The target is a plasmid stabilization protein from an unclassified Clostridium.

Target sequence: MAKNKYTIKYTETFVNQFNNILKYFIYKLQNKIAAENLYEEVIKEIEKRSEYPESFEKYNSKKKRKNTYYRIYVKNYTIFYTIKDNAMEVRRILSSRRNFDKLI

Starting antibody Fv, with heavy (HC) and light (LC) chains each numbered sequentially: VH: QVQLKQSGPGLVQPSQSLSITCTVSGFSLTSYDVHWVRQSPGKGLEWLGVIDSDDLTLYNTPFTSRLSINKDNSKSQVFFKMNSLQSNDTAIYYCARQGLLPPGGLDYWGQGTLVTVSA VL: DILLTQSPVILSVSPGERVSFSCRASQSVGKRLHWYQQRTNGSPRLLIKYATELADGIPSRFSGSGSGTDFTLSINSVESEDIADYYCQQASLTLVTFGAGTKLELK

Computed backbone of the complex, before any changes:
């Protein structure tokens, strides 16, 4: 049996955060090329991770958490996801300069 | 239950304006983008523009000077207006919803509004 | 601007045959390529999103493949209800373009 990809699910929070980042590049920075490149790299890395989502180092939060969080690094952003029932749930995308414990 | 219902005039005189209202149900205009696409025998499917969940618009370059897209979130209505119509603007005009993850497919379409610009 | 070239213009097949539709982009679009079906007097219907993902409610006889510039839509066993025009569509974040379409007809 070939390896099964995990189903990728996006939370509304992730979608809103990602859209806000892309709109900032398009409208405020007037840089459509940078927005396109970021979009492609984020989607590519999420799809790549979906093949082996459990093989990466867990995010060790100082706060007690109900679910284990994993990270993907893309440019200046960190994407957070969890795994449940053969699904990779992509939950946040945040600037890597931010305090993640307060934001996730 | 997602639905997009279109209204507006079917016959337009040359140089006049076209107005179409797209009334949506089953989703919120504060969460989804709405696109406008027309279809004609000569040019096929042609993207006109989009209004996003934050009321920001993008128009396809040939239409920027004569196209205006607005919406009223509380009435679940998107308003399409195009000025200075000529005979080559005769087409079926559609509103369509984009899926949440951009740039998504257009997953639900209105029924279309046939617009004929008289010679 | 990105040009999408669909071929052939018309496909004529018998029921139960496998059919493939081609879409070629003038430059890479990654996987941002969607496929639509349009029956006579109907609105376009999303079939395949992101080159390979089946849209909700679409029968499993439809599939999509490809990335970059070369994309294929396939029906593994054509049914009479599949008689329609088929369009590919690329989307950048700021521009959407469509192919000219391929007409599917039964012999």
């Amino acid at each position: 049996m070939a390896k099964n990809k995990y189903t990728i699910k996006y939370t509304e929070t992730f979608v809103n955060q990602f859209n806000n980042i892309l709109k900032y590049f398009i409208y405020k920075l007037q840089n459509k090329i940078a927005a396109e490149n970021l979009y492609e790299e984020v989607i590519k890395e999420i799809e790549k991770r979906s093949e082996y989502p459990e093989s990466f180092e867990k995010y060790n939060s100082k706060k007690k958490r109900k679910n284990t969080y994993y990270r993907i690094y893309v440019k200046n952003y960190t994407i957070f996801y969890t795994i449940k029932d053969n699904a990779m749930e992509v939950r946040r995308i945040l600037s890597s300069r931010r305090n993640f414990d307060k934001l996730i | 239950q997602v639905q997009l219902k279109q209204s507006g005039p079917g016959l337009v005189q040359p140089s006049q304006s076209l107005s179409i209202t797209c009334t949506v149900s089953g989703f919120s205009l504060t969460s989804y983008d709405v696109h406008w696409v027309r279809q004609s025998p000569g040019k096929g499917l042609e993207w006109l523009g989009v209004i996003d969940s934050d009321d920001l618009t993008l128009y396809n370059t040939p239409f920027t000077s004569r196209l205006s897209i607005n919406k009223d979130n509380s009435k679940s209505q998107v308003f399409f207006k195009m000025n200075s119509l000529q005979s080559n603007d005769t087409a079926i005009y559609y509103c369509a919803r984009q899926g949440l993850l951009p740039p998504g497919g257009l997953d639900y379409w209105g029924q279309g509004t046939l617009v004929t610009v008289s010679a | 601007d990105i040009l999408l070239t669909q071929s052939p213009v018309i496909l004529s097949v018998s029921p139960g045959e496998r059919v493939s539709f081609s879409c070629r982009a003038s430059q890479s679009v990654g996987k941002r390529l969607h496929w639509y079906q349009q029956r006579t007097n109907g609105s376009p219907r999303l079939l395949i999103k992101y080159a390979t993902e089946l849209a909700d409610g679409i029968p499993s006889r439809f599939s999509g493949s490809g990335s970059g510039t070369d994309f294929t839509l396939s029906i593994n066993s054509v049914e009479s209800e599949d008689i329609a025009d088929y369009y590919c569509q690329q989307a950048s974040l700021t521009l959407v373009t469509f192919g000219a379409g391929t007409k599917l007809e039964l012999k």

All structures and binding outcomes here are computed, and none has been checked by experiment.

The first mutant combines HC L56->V with LC Y50->E. In the parent, the best design so far, HC L56 in CDR-H2 rests against target Y27, while LC Y50 in CDR-L2 only grazes target Y39. The predicted verdict is a loss. The mutant cannot be placed reliably on the target. Valine may be too short to cover Y27, or glutamate may be unwelcome near the target's acidic E36 and E40, but the two effects cannot be separated.

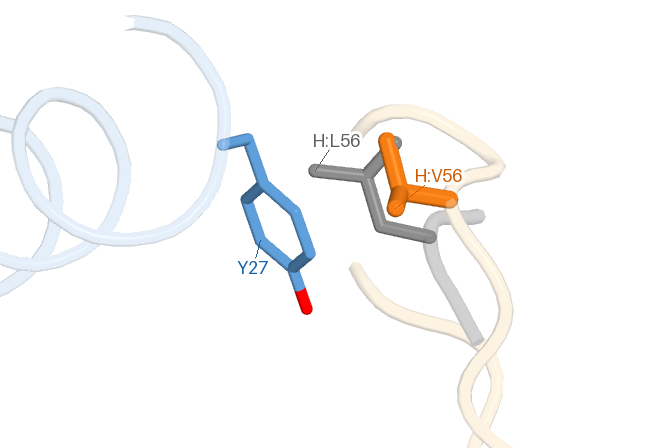
HC L56->V beside target Y27, with the old side chain in gray, the new one in orange and target residues in blue. In every panel, a dashed line is a polar contact in that particular model; the text goes by what most predictions agree on, which may be fewer bonds.

LC T94->K changes a CDR-L3 residue that lies against target I26 and K32. The predicted binding outlook is strongly negative. No dependable pose emerges, plausibly because a long, positive side chain crowds a snug site and faces another lysine.

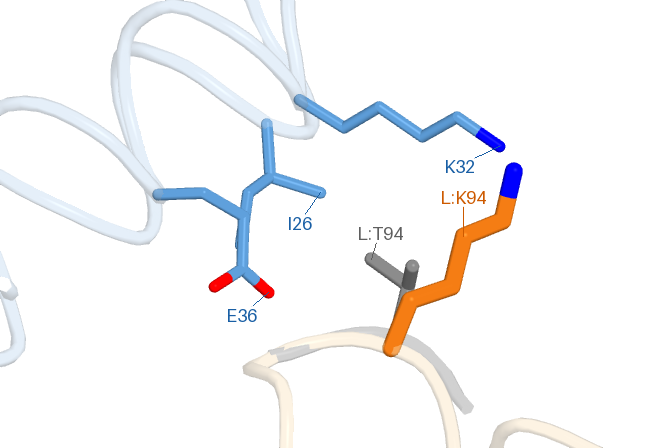
LC T94->K with target I26, K32 and E36.

LC A91->S and LC L95->Q alter two CDR-L3 residues that make no lasting contact with the target. From what the model says, the pair likely diminishes binding. The binding mode becomes uncertain, and direct contacts offer no explanation. One or both polar replacements may disturb the loop that presents LC L93 and T94.

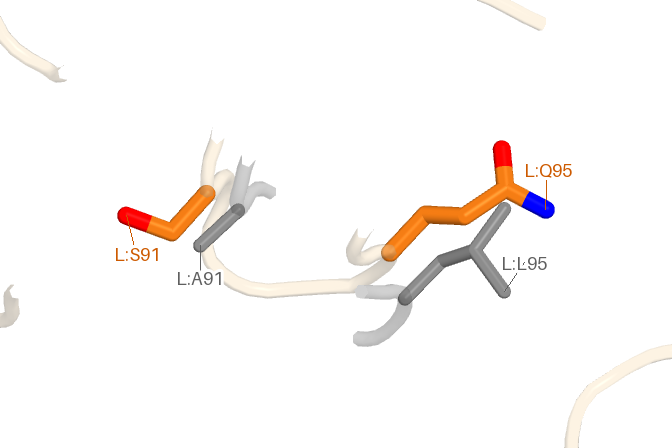
LC A91->S and LC L95->Q, with no target residue near enough to draw.

The next mutant carries HC P103->S and LC R32->W. The CDR-H3 proline leans on target Y39, and the CDR-L1 arginine lies along Y39 and E40 while forming salt bridges with target E36 and E40. In the prediction, the pair appears highly detrimental to binding. The complex has no well-defined pose. Both changes remove a partner of Y39 and one also removes a charge, so the cost could come from either or both.

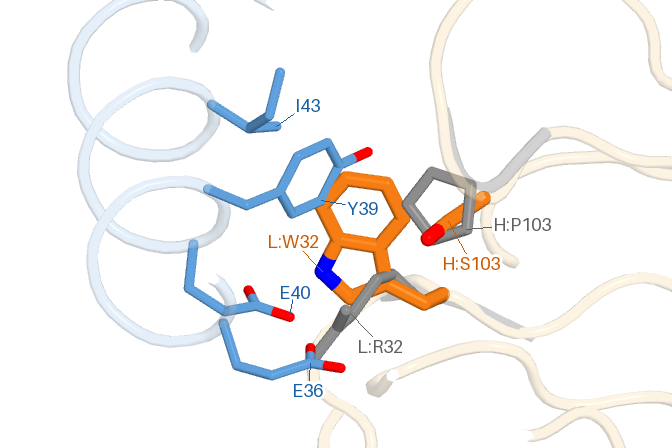
LC R32->W and HC P103->S, overlaid on the parent's pose, with target E36, Y39, E40 and I43.

HC L58->Q replaces a second CDR-H2 leucine touching target Y27. For the binder in complex with the target, this is predicted to be an affinity-neutral change. Glutamine keeps the contact and adds a hydrogen bond to Y27, which perhaps just offsets the lost hydrophobic surface. The parent is retained.

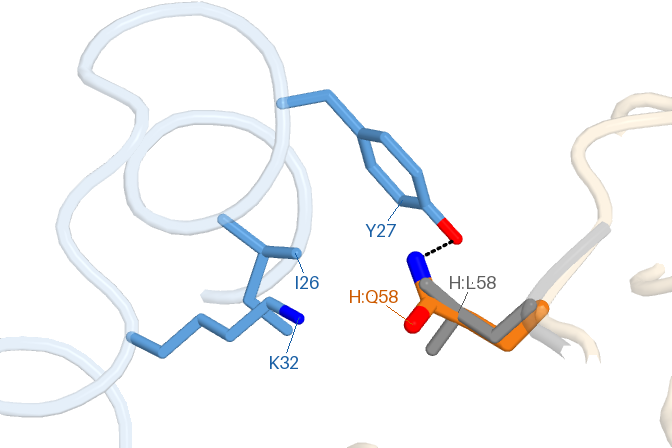
HC L58->Q with target I26, Y27 and K32.

LC R32->G removes the side chain that bridges target E36 and E40 and contacts Y39. After this change, the model expects the binder to bind much more loosely. It finds no trustworthy pose. Glycine supplies neither charge nor contact surface, so the arginine probably serves as an anchor on this acidic stretch of helix.

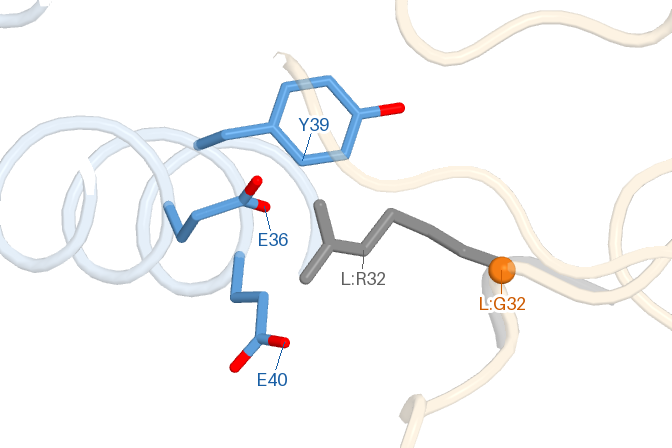
LC R32->G with target E36, Y39 and E40.

HC P103->V exchanges the proline next to target Y39 for a branched side chain. The computed verdict is neutral, and the parent stays. Valine still meets Y39, but its neighbors trade contacts. HC L100 gains a backbone hydrogen bond to target N19, HC L101 reaches target V15, and HC P102 reaches target F18. Meanwhile, HC P102 loses its backbone hydrogen bond to Y39, LC L93 leaves that ring, and LC R32 loses its salt bridge to E36. These shifts seem to cancel.

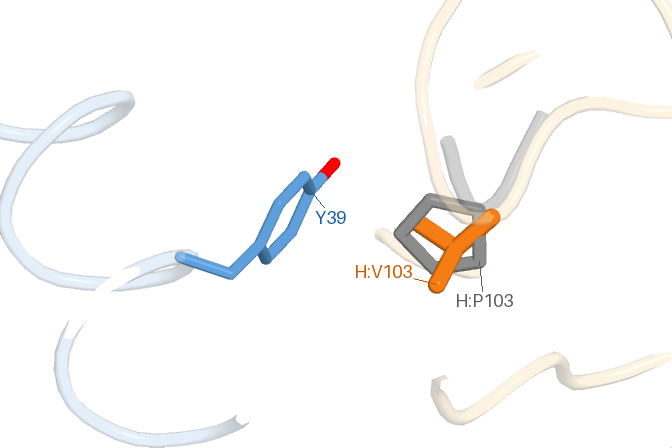
HC P103->V beside target Y39.

HC L58->F puts an aromatic ring in place of the leucine touching target Y27. The modelled outlook for binding is sharply negative. The mutant has no convincing placement. Since glutamine is tolerated here, a broad, rigid ring probably fits poorly where a flexible chain can adjust.

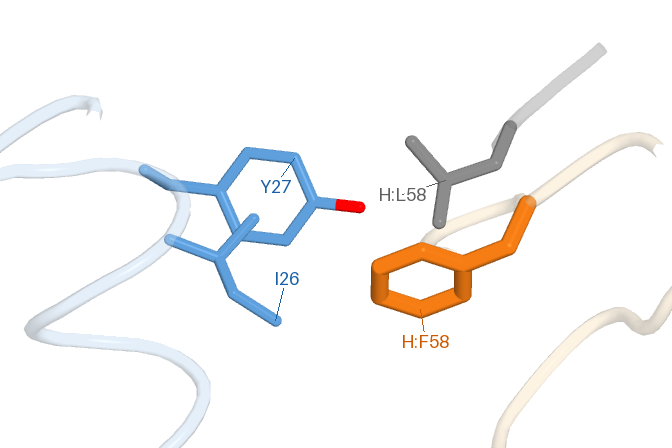
HC L58->F with target I26 and Y27.

LC R32->W now comes alone, replacing the arginine that engages target E36, Y39 and E40. According to the model, it likely weakens binding. The pose is again uncertain. The loss is smaller than with glycine, suggesting that bulk recovers something but cannot replace the charge. It is also smaller than in the double mutant, so HC P103->S probably adds a cost there.

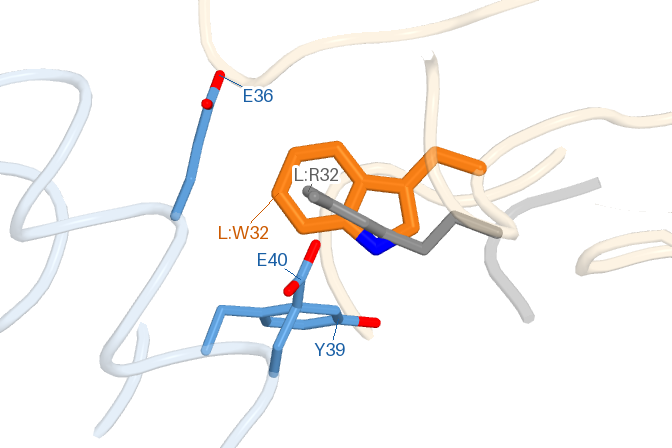
LC R32->W with target E36, Y39 and E40.

HC L56->Y places an aromatic side chain where leucine meets target Y27. The change appears beneficial to predicted binding, and this mutant becomes the parent. Tyrosine keeps the Y27 contact, while HC D52 loses its close packing with target K23 but retains their salt bridge. No new partner accounts for the gain, though a ring may cover Y27 better than leucine does.

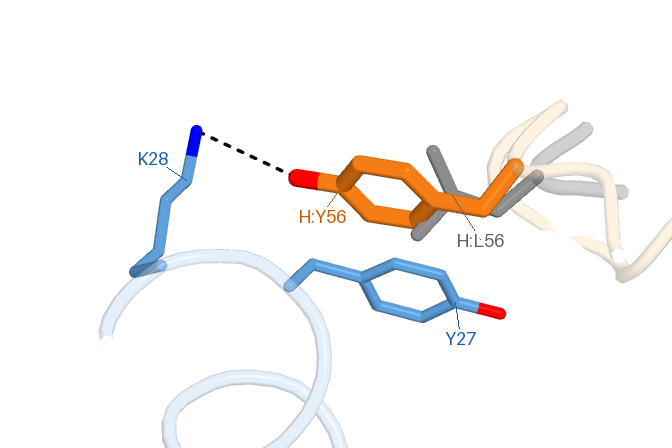
HC L56->Y with target Y27 and K28.

HC T57->I changes the adjacent CDR-H2 residue, which only brushes target Y27. The variant is computed to be affinity-neutral and is not kept. Isoleucine is just as peripheral, so its added hydrophobic surface presumably finds little to cover.

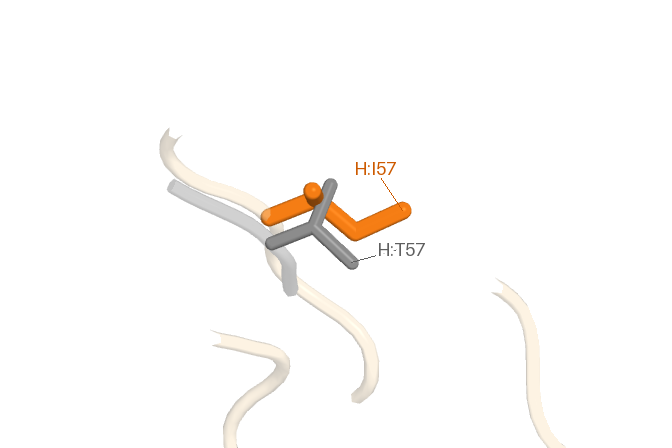
HC T57->I, with no target residue near enough to draw.

HC L100->R alters a CDR-H3 leucine in glancing contact with target V15 and N19. After this change, the binder is predicted to bind tighter, and the mutant becomes the parent. Arginine forms a salt bridge with target E12, lies against V15 and hydrogen-bonds to N16, while its backbone bonds to N19. HC P102 also gains contact with target L22. Arginine seems well matched to this helix face, with a hydrocarbon stem for the valine and a charged tip for the polar residues.

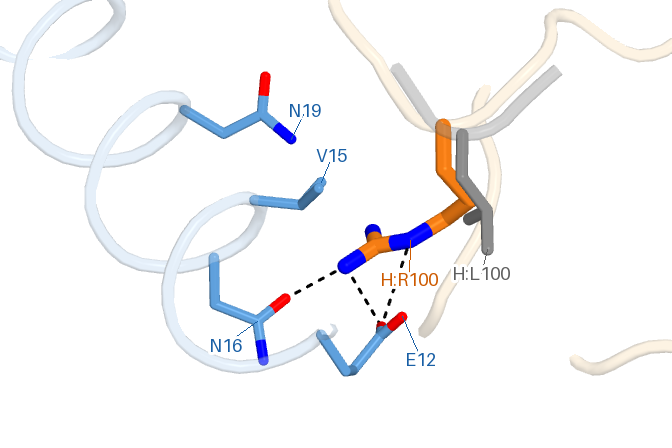
HC L100->R with target E12, V15, N16 and N19.

HC S53->A is paired with LC L93->T. The CDR-H2 serine hydrogen-bonds to target K23. The CDR-L3 leucine nestles among target L22, I26, A35 and E36, with a backbone hydrogen bond to E36. The predicted verdict is a large loss. No reliable pose remains. Alanine lacks the hydroxyl, and threonine probably underfills a largely hydrophobic site, but neither change is tested alone.

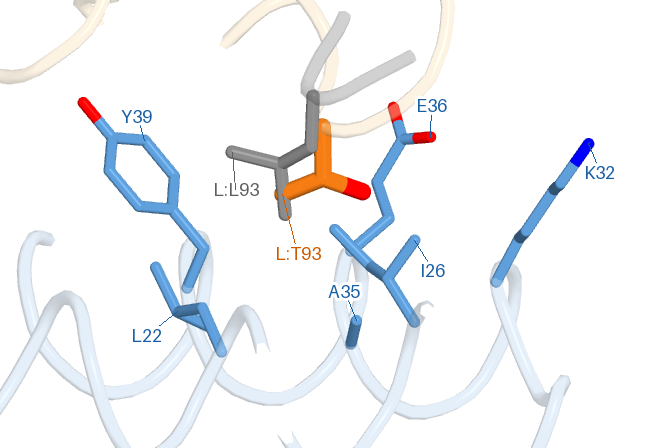
LC L93->T with target L22, I26, K32, A35, E36 and Y39.

HC L58->Q returns, this time with LC V96->M. The leucine touches target Y27, whereas the CDR-L3 valine has no persistent target contact. The predicted binding outlook is positive, and both changes pass into the parent. Glutamine rests on Y27 without the hydrogen bond seen earlier, and methionine makes no steady contact either, so the contacts leave the gain unexplained. Glutamine alone was neutral in an earlier parent, which hints at an indirect role for methionine or the combination without establishing it.

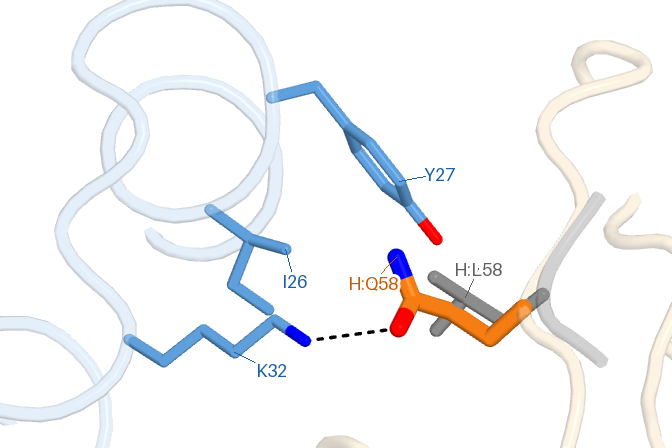
HC L58->Q with target I26, Y27 and K32.

HC Q58->R lengthens and charges the side chain resting on target Y27. From what the model says, it likely has little effect on binding, so glutamine stays. Arginine keeps the contact and hydrogen-bonds to Y27. This position seems to accept flexible chains of varied polarity while gaining little from that bond.

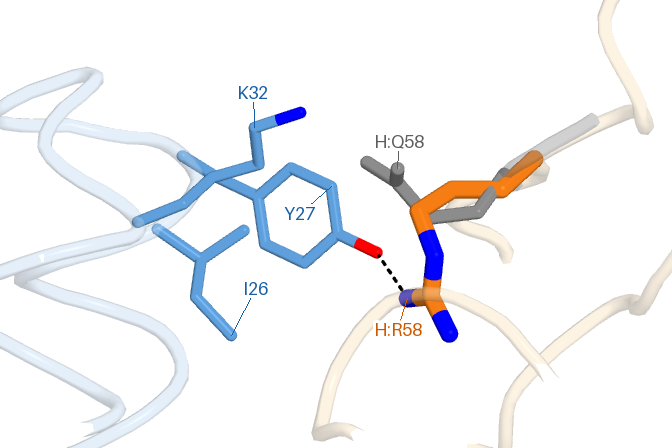
HC Q58->R with target I26, Y27 and K32.

HC R100->G removes the side chain that engages target E12, V15 and N16, at a position whose backbone bonds to N19. The change appears severely detrimental to predicted binding. Glycine only skims V15, and a new contact between HC L101 and target F14 does not compensate. Even the backbone bond disappears, suggesting that arginine also helps hold the loop against the helix.

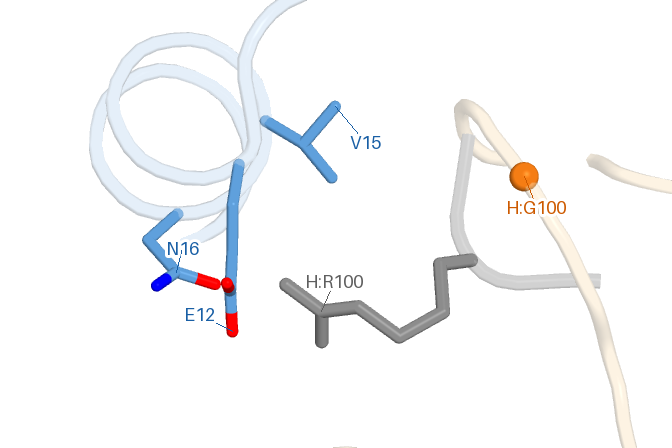
HC R100->G with target E12, V15 and N16.

The best design overall carries HC L56->Y, HC L58->Q, HC L100->R and LC V96->M. It is predicted to bind far better than the starting antibody, although its modelled interface is only moderately certain.

Final sequence: VH: QVQLKQSGPGLVQPSQSLSITCTVSGFSLTSYDVHWVRQSPGKGLEWLGVIDSDDYTQYNTPFTSRLSINKDNSKSQVFFKMNSLQSNDTAIYYCARQGRLPPGGLDYWGQGTLVTVSA VL: DILLTQSPVILSVSPGERVSFSCRASQSVGKRLHWYQQRTNGSPRLLIKYATELADGIPSRFSGSGSGTDFTLSINSVESEDIADYYCQQASLTLMTFGAGTKLELK

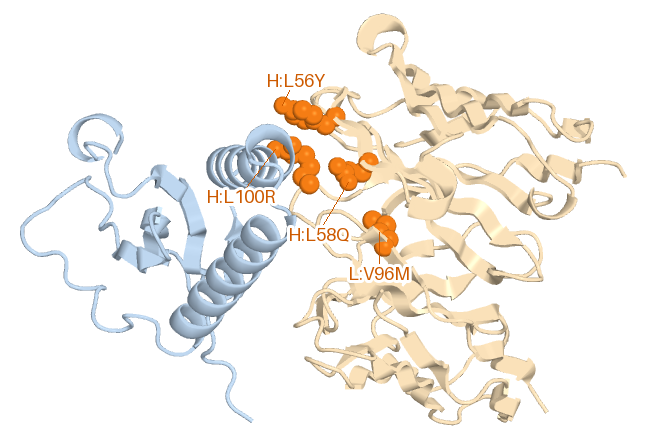
The final complex, with the target in pale blue, the binder in pale orange and the side chains that differ from the start as orange spheres.

Against this target, the predictions favor an arginine at each of two acidic sites: HC 100 for target E12 and its helical neighbors, and LC 32 for target E36 and E40. Between them, LC L93 fills the site around target L22, I26 and A35, with the compact LC T94 alongside. HC L101 and P102 contact target Y10, N19 and L22, and either proline or valine at HC 103 covers target Y39. HC D52, S53 and D54 surround target K23 with acidic and hydroxyl groups, though their individual contributions are untested. Target Y27 is best served by tyrosine at HC 56 and a flexible chain at HC 58, where glutamine accompanies LC M96 in the best design.

The predictions disfavor removing either arginine, placing lysine at LC 94 or putting phenylalanine at HC 58. Paired changes also argue, less conclusively, against shrinking HC 56 or LC 93, removing the HC S53 hydroxyl, placing serine at HC 103 or glutamate at LC 50, and making LC 91 and 95 polar.